Mutating a minibinder against a Pneumocystis deaminase domain protein

The target is a CMP/dCMP-type deaminase domain-containing protein from the fungus Pneumocystis, and the binder is a minibinder of 86 residues.

Target sequence: MNQQTDEYFMKEAIKEANKCTPTKKAFCVGAVIVKNGKIESRGFSRELPNNTHAEECALMKLPDIKIAISAEMYTTMEPCSIRLSGKLPCVNRIIYSGIKRVVFGVKEPNTFVKCTGMSTLRKHGIEVKFIQKMEKECLNIAQQGHS

Starting binder sequence: NEMEKVAQLRLRMNKLMKLYEEVKDSPEFKKKEKEYKARLDKIQDLHVKMYDSMDGDGMTPEEMDNLLKLINEMIDEFEKILKKLQ

In silico complex, binder last:
Amino acid sequence: MNQQTDEYFMKEAIKEANKCTPTKKAFCVGAVIVKNGKIESRGFSRELPNNTHAEECALMKLPDIKIAISAEMYTTMEPCSIRLSGKLPCVNRIIYSGIKRVVFGVKEPNTFVKCTGMSTLRKHGIEVKFIQKMEKECLNIAQQGHS
Amino acid sequence: NEMEKVAQLRLRMNKLMKLYEEVKDSPEFKKKEKEYKARLDKIQDLHVKMYDSMDGDGMTPEEMDNLLKLINEMIDEFEKILKKLQ
Repeated sequence: MNQQTDEYFMKEAIKEANKCTPTKKAFCVGAVIVKNGKIESRGFSRELPNNTHAEECALMKLPDIKIAISAEMYTTMEPCSIRLSGKLPCVNRIIYSGIKRVVFGVKEPNTFVKCTGMSTLRKHGIEVKFIQKMEKECLNIAQQGHS
Repeated sequence: NEMEKVAQLRLRMNKLMKLYEEVKDSPEFKKKEKEYKARLDKIQDLHVKMYDSMDGDGMTPEEMDNLLKLINEMIDEFEKILKKLQ
């Protein structure tokens, strides 16, 4: 996937992130799942009940979860590798889904652990790309409502 | 451990899907297209069963190991078939 195509799908994930209701206690994140150059689902933070993350929402909204096998995910923020609620981290759901590649826009800003979502995904054989040029935009959107 | 086995399975699924896409438009593939699609559907159905087990459906470690073995065996068999079509 070339740089311009990745930027296109990241802009689509950003559109999803902008749908979030901002809150002081959570990030506004958006995600899209792409297969064969086509967006198959979209999700944003807290779109679905029970404080769902954008990545979870995108996976849950696929018309058929088999579509995730060998698909690509674009998310505005690094998927979580630790979840304080006790729910399965997003990286686990991504690994089991069969997604082969994850592109993200900003690293998780408040992580205190050395094992990040990016490194966990790579450790388990998923291709990971960081689009640094879009980092500031993704971060600003994620932190809406934090100040 | 289980997550390492799942990760290796994903790599093998990715290779199988690439091979499948490479040969699916060939005349030889189309002669048995229904069979090949059914094989892929079955492998993907089992993968979904693995994915669903994450949410605590009660699958034991032994049951998961057996599922992963079955998926890998079916991938091995289908991969050999598809390689003959390259």

The site spans several target helices and their neighboring loops. One side presents I65, K66, I69 and S70, while the other presents L88, R93, I95, Y96, S97 and G98, with H124 and G125 nearby. It therefore mixes hydrophobic side chains, positive charges and accessible backbone groups. The binder meets this surface with its first two helices.

All structures and effects described here come from computer prediction, and none has been confirmed by experiment. Each mutant is built on the best design so far and compared with it, and mutations always refer to binder residues.

1. Q44->K changes a helix 2 glutamine that rests against target K66 and I69. The mutant is expected to be a much weaker binder, so the starting design stays. The model cannot place it on the target with confidence, which leaves no new contacts to inspect. A plausible cause is repulsion, since a neutral amide beside target K66 has become another positive charge.

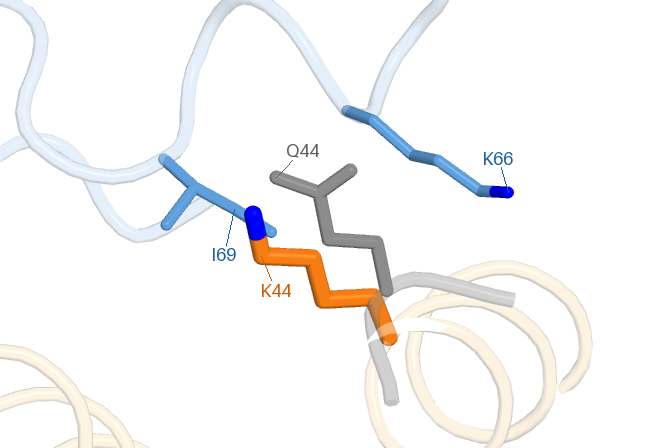
Q44->K beside target K66 and I69, with the old side chain in gray, the new one in orange and target residues in blue. These views use one predicted model apiece and draw its polar contacts as dashes; the discussion ignores those that don't recur across predictions.

2. M54->L replaces a helix 2 methionine in contact with target L88, R93 and Y96. The change is computed to be favorable, and this mutant becomes the best design so far. L54 still meets target L88 and Y96, while the packing against R93 passes to binder Y51. Leucine is about as large as methionine but has fewer rotatable bonds, so it may cover this hydrophobic patch while giving up less freedom.

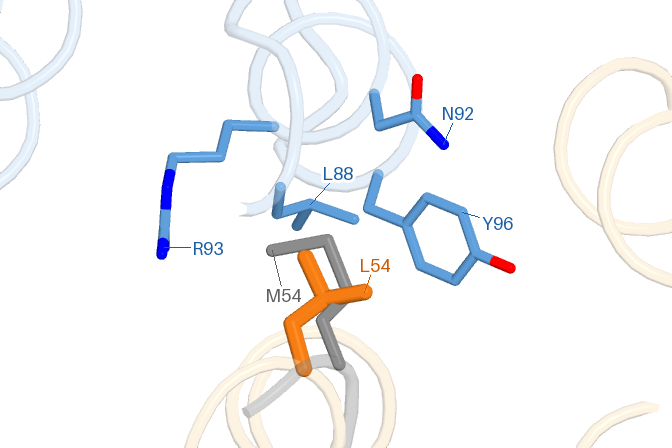
M54->L with target L88, N92, R93 and Y96.

3. R10->M + H47->Y alters both helices. On helix 1, R10 lies against target G98, G125 and I126 and hydrogen bonds to the backbone of H124 and G125. On helix 2, H47 touches target I69 and S97. This mutant is expected to be a stronger binder, and both mutations join L54 in the best design so far. M10 contacts target I69 and G98. Y47 fits against target I65, K66, I69 and S97 and hydrogen bonds to the backbone of I65 and S97. Binder N14 also settles against target S70 and gains hydrogen bonds to the backbone of S70 and G98, while binder V6, Q44 and Y51 lose touch with target I95, I69 and R93, respectively. Tyrosine may help by bridging the two sides of the site, and methionine by covering target I69, but their contributions cannot be separated.

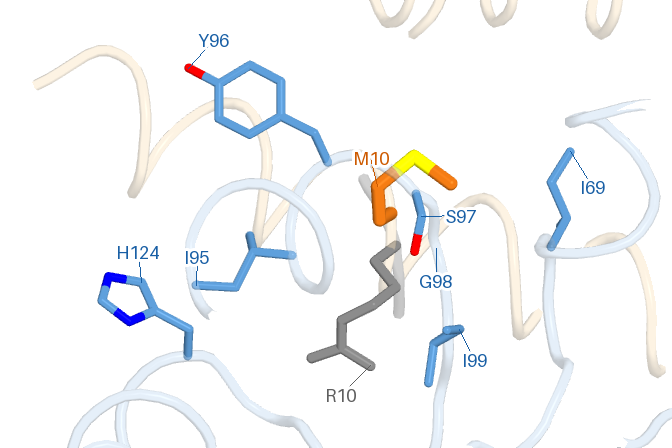
R10->M among target residues including I69, S97, G98 and H124.

4. N14->S + Y47->F changes the asparagine that hydrogen bonds to target S70 and G98 and the tyrosine that bonds to the backbone of target I65 and S97. By the model, the result is far less likely to bind, and it is set aside. No reliable complex emerges. Phenylalanine keeps the ring but lacks the hydroxyl, and serine has a shorter reach than asparagine, so lost hydrogen bonds at either position could be responsible.

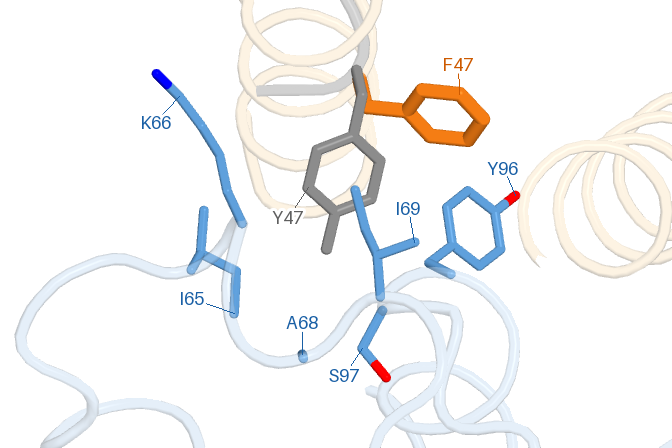
Y47->F, overlaid on the earlier design's pose, near target I65, K66, I69 and S97.

5. V48->F + Y51->L acts on helix 2, where V48 touches target I65 and K66, and Y51 touches target I65, Y96 and S97. The pair is computed to be strongly unfavorable and is dropped. The binder's position becomes uncertain. Although both residues meet target I65, bulk may not be transferable between them: phenylalanine could crowd the valine's space while leucine leaves the tyrosine's partly empty.

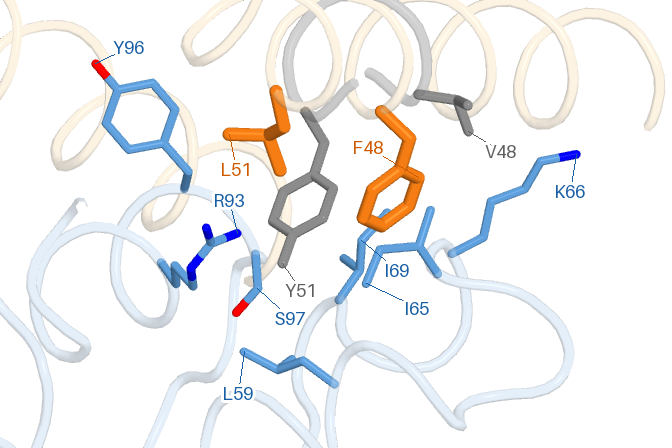
V48->F + Y51->L, overlaid on the earlier design's pose, with target I65, K66, Y96 and S97.

6. V6->T + Y51->M changes two neighbors of target Y96, with Y51 also reaching target I65 and S97. A much weaker binder is expected, and neither mutation is kept. The model finds no convincing placement. Threonine puts a hydroxyl into a nonpolar contact, and methionine replaces a flat ring with a flexible chain. Either might loosen the fit around target Y96.

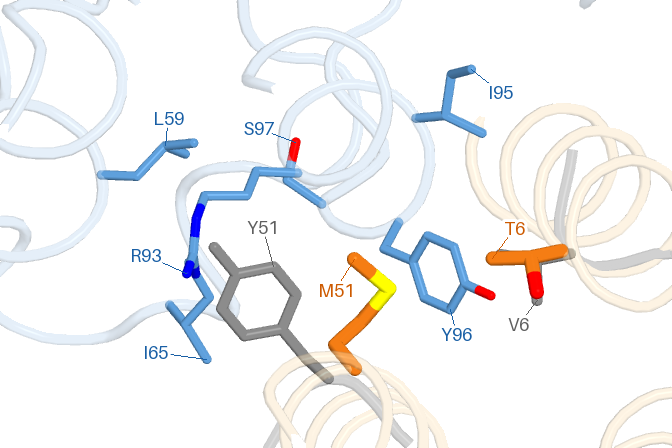
V6->T + Y51->M on the earlier design's pose, near target I65, I95, Y96 and S97.

7. E4->H + V6->L alters helix 1, where E4 only grazes target H124 and V6 leans on target Y96. The model makes this mutant far less likely to bind, so it is discarded. H4 remains marginal, and L6 still meets target Y96, as binder M3 and M10 now do. However, binder E2 loses its hydrogen bond to Y96, binder M50 loses contact with that same residue, and binder Y47 loses its bond to the target I65 backbone. The larger leucine may shift the fit, though removing the charge at position 4 could also matter.

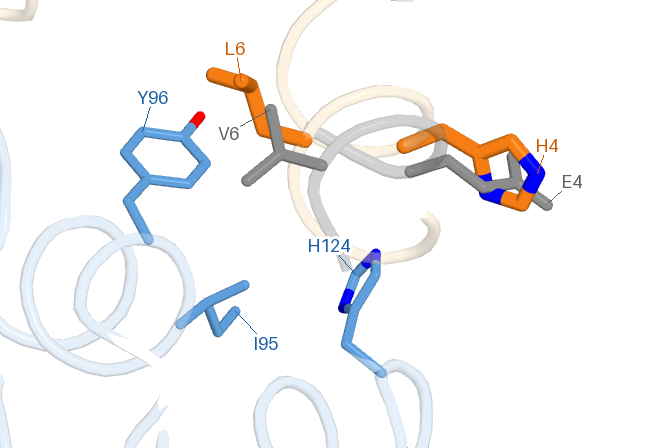
E4->H + V6->L with target I95, Y96 and H124.

8. D45->Q replaces the helix 2 aspartate that forms a salt bridge with target K66. This mutation is computed to be highly unfavorable, and D45 stays. The predicted complex is too uncertain to show new contacts. Glutamine can hydrogen bond but cannot balance the lysine's charge, which suggests that the charge pairing matters here.

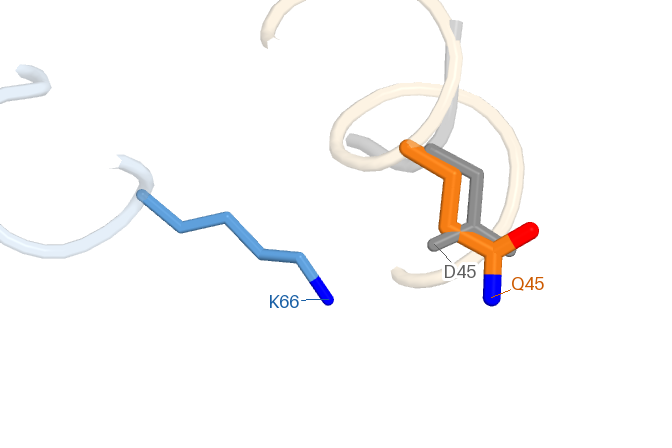
D45->Q, overlaid on the earlier design's pose, beside target K66.

9. A7->Y changes a helix 1 alanine that sits against target H124. The mutant is expected to be a far weaker binder and is not retained. It has no dependable position on the target. Alanine often lets a helix approach its partner closely, and a tyrosine ring probably needs more room than this spot offers.

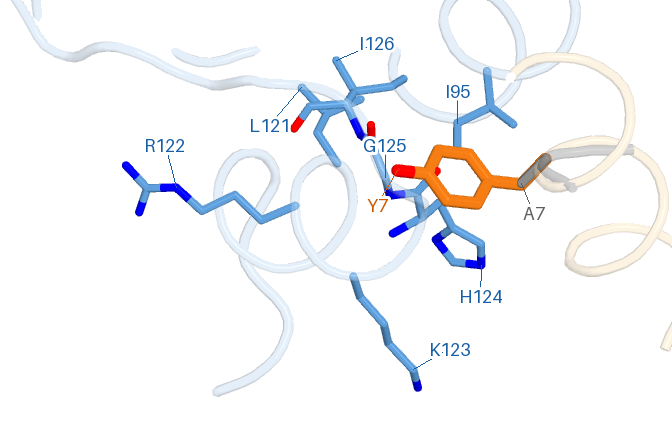
A7->Y on the earlier design's pose, with target I95 and the stretch from L121 to I126.

10. M17->S replaces a helix 1 methionine that only brushes target I69 and S70. Binding becomes much less likely, by the model, so M17 remains. No trustworthy arrangement is found, and the slight original contacts do not explain so large an effect. One possibility is that serine, being small and a poor helix former, gives the binder's own structure less support.

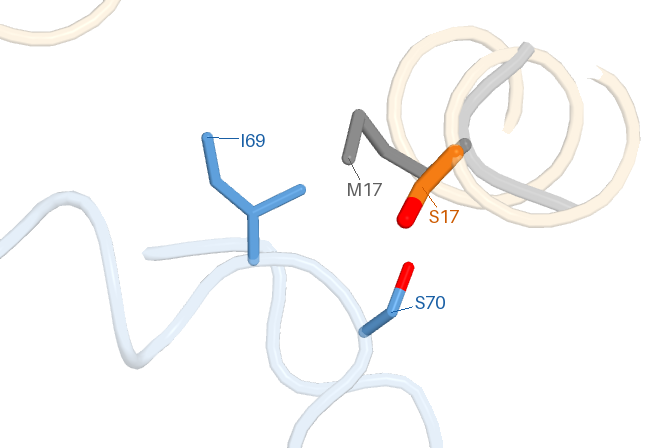
M17->S, overlaid on the earlier design's pose, near target I69 and S70.

11. Q44->T + V48->F changes residues one turn apart on helix 2. Both touch target K66, and V48 also touches target I65. The combination is computed to be strongly unfavorable and is left behind. The model is unsure where the binder sits. Phenylalanine at 48, shared with mutant 5, may again cause crowding, but it is not tested alone, and the beta-branched threonine could also strain the helix.

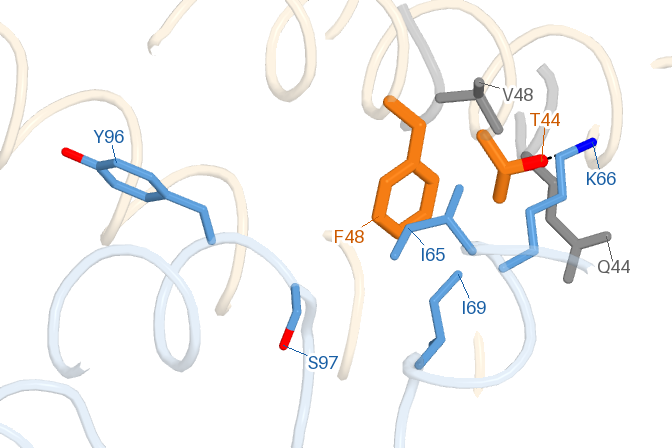
Q44->T + V48->F with target I65, K66, I69, Y96 and S97.

12. Y47->K + Y51->D replaces the two tyrosines that lie against target I65 and S97. Y47 also meets target K66 and I69, and Y51 meets target Y96. The expected result is a much weaker binder, and both tyrosines stay. No clear binding geometry emerges. Charged groups are costly to bury, so placing them where aromatic rings covered largely nonpolar surface probably hurts, although the share of each is unknown.

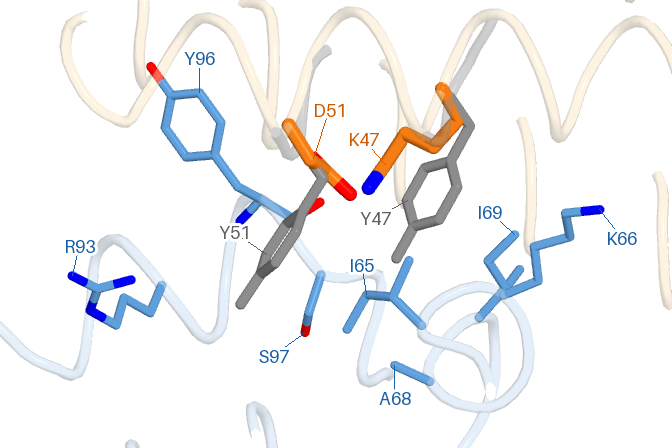
Y47->K + Y51->D on the earlier design's pose, near target I65, K66, I69, Y96 and S97.

13. M17->F + Y51->W changes a methionine at the fringe of target I69 and S70, along with the tyrosine against target I65, Y96 and S97. By the model, this mutant is far less likely to bind, and it is not adopted. Its placement is unreliable. Tryptophan preserves aromatic character but may be too wide for the space, while the rigid phenylalanine could disturb the surroundings of position 17.

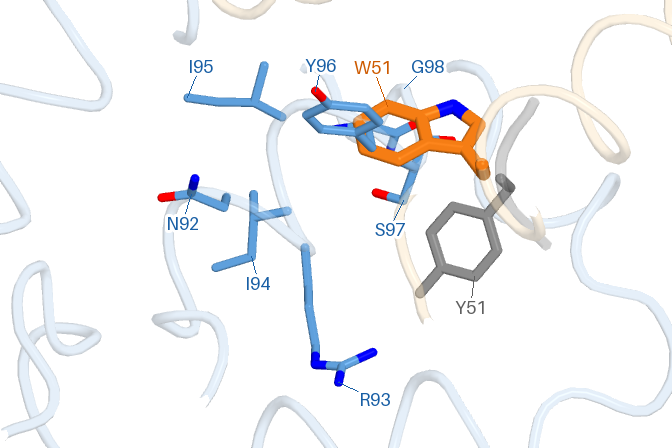
Y51->W, overlaid on the earlier design's pose, along target N92 to G98.

14. Q44->K returns, now in the design carrying M10, Y47 and L54, where Q44 touches only target K66. It is computed to be strongly unfavorable here too, so glutamine stays. This time the contacts can be read: K44 still lies against target K66, and nothing changes elsewhere. Lost contacts therefore do not explain the result, but repulsion between neighboring lysines would fit both this mutant and mutant 1.

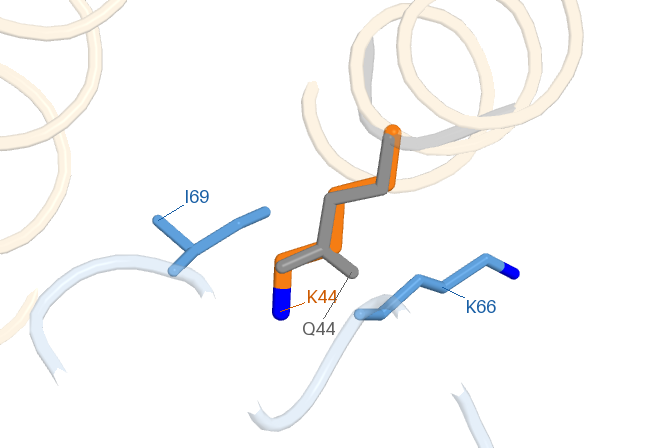
Q44->K next to target K66 and I69.

15. E4->Q replaces the helix 1 glutamate that makes only glancing contact with target H124. The mutant is expected to be a much weaker binder and is set aside. Q4 is just as peripheral, binder M3 gains contact with target N92, and binder N14 loses its hydrogen bond to the target G98 backbone. The local contacts offer no explanation. Both this mutant and mutant 7 remove the negative charge at position 4, so a longer-range electrostatic effect or support for the start of the helix may be involved.

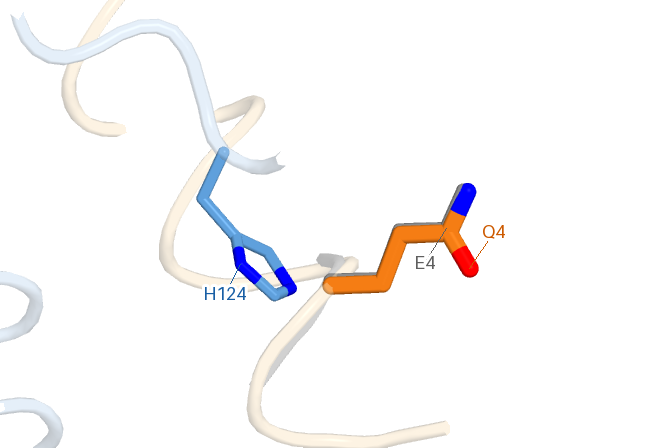
E4->Q near target H124.

16. V6->H + Y51->E changes the valine against target Y96 and the tyrosine against target I65, Y96 and S97. The model rates binding as far less likely, and the best design so far is unchanged. The complex is poorly defined. Both replacements make the surroundings of target Y96 more polar, and either could cost more in lost hydration than it returns in contacts.

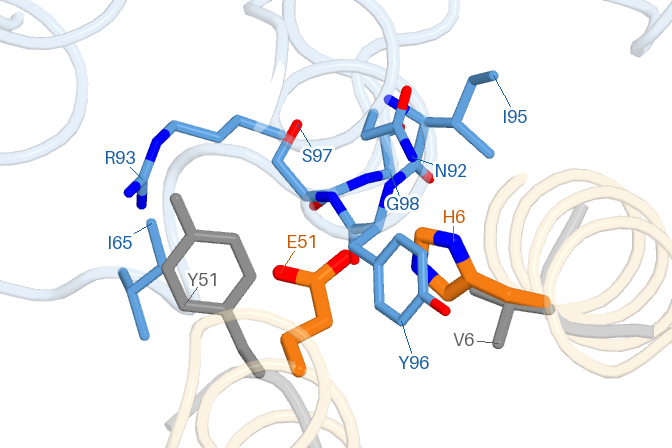
V6->H + Y51->E on the earlier design's pose, with target I65, R93, Y96 and S97.

17. Y51->L takes one mutation from mutant 5 on its own, replacing the ring that contacts target I65, Y96 and S97. It is computed to be highly unfavorable, and Y51 is retained. The model cannot settle on a bound arrangement. This change is thus damaging even without V48->F, so mutant 5 says little about position 48. Hydrophobicity alone appears insufficient at 51, where tyrosine's particular length, flat shape or hydroxyl may be needed.

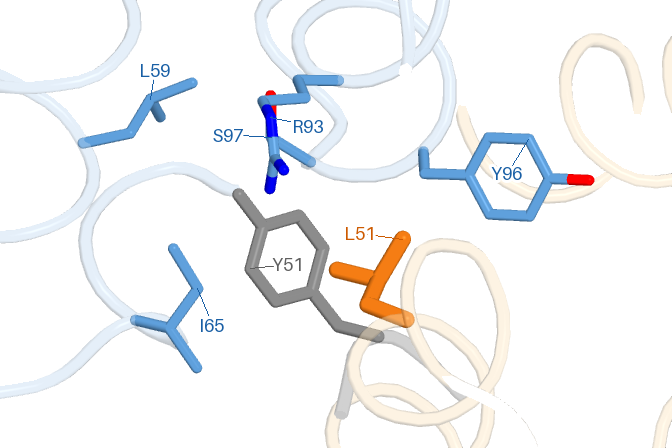
Y51->L, overlaid on the earlier design's pose, with target L59, I65, R93, Y96 and S97.

18. L54->D replaces the leucine that, in the best design so far, touches target L88, R93 and Y96. A far weaker binder is expected, so leucine stays. The mutant cannot be positioned reliably. Aspartate might in principle pair with target R93, but that arginine already has a partner in binder D55. Position 54 more likely serves to cover nonpolar surface, which leucine and methionine can do and aspartate cannot.

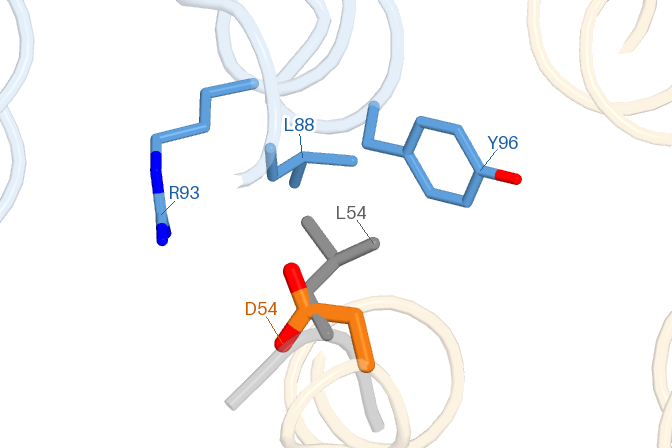
L54->D on the earlier design's pose, beside target L88, R93 and Y96.

The best design overall is mutant 3, which carries R10->M + H47->Y + M54->L relative to the start. It is expected to be a much stronger binder than the starting design, and its interface is predicted with confidence.

Final binder sequence: NEMEKVAQLMLRMNKLMKLYEEVKDSPEFKKKEKEYKARLDKIQDLYVKMYDSLDGDGMTPEEMDNLLKLINEMIDEFEKILKKLQ

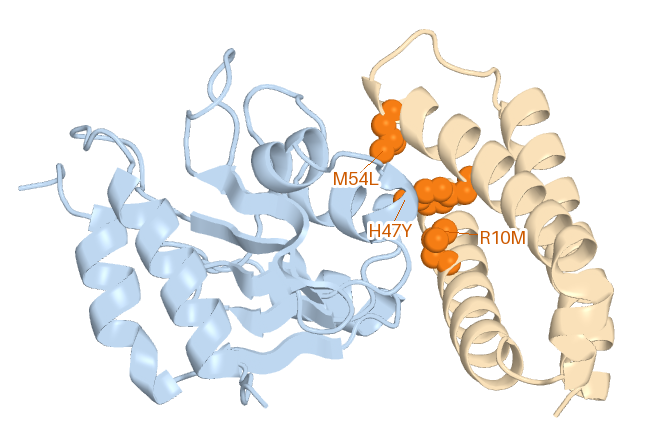
The whole final complex, with the target in pale blue, the binder in pale orange and the side chains that differ from the start as orange spheres.

Against this target, the predictions favor an aromatic and hydrophobic center on binder helix 2. Y47 reaches the backbone of target I65 and S97, Y51 covers target I65, Y96 and S97, and L54 meets the patch formed by target L88, R93 and Y96. Single mutations support tyrosine at 51 and leucine at 54, whereas the gain from Y47 is seen only together with M10, which lies against target I69 and G98.

Around that center, the predictions favor an acidic D45 and a neutral Q44 facing target K66, and a small A7 against target H124. They also favor keeping binder E4 and M17, despite their slight contacts. The preferred design retains compact valines at 6 and 48 and a hydrogen-bonding asparagine at 14, though these are only changed alongside other residues. The salt bridge from binder D55 to target R93 is present but untested.

The changes to avoid, by the model, are a positive charge beside target K66, loss of the negative charge at binder position 4 or 45, a bulky ring at 7, serine at 17, replacement of the tyrosine at 51, and an acidic side chain at 54.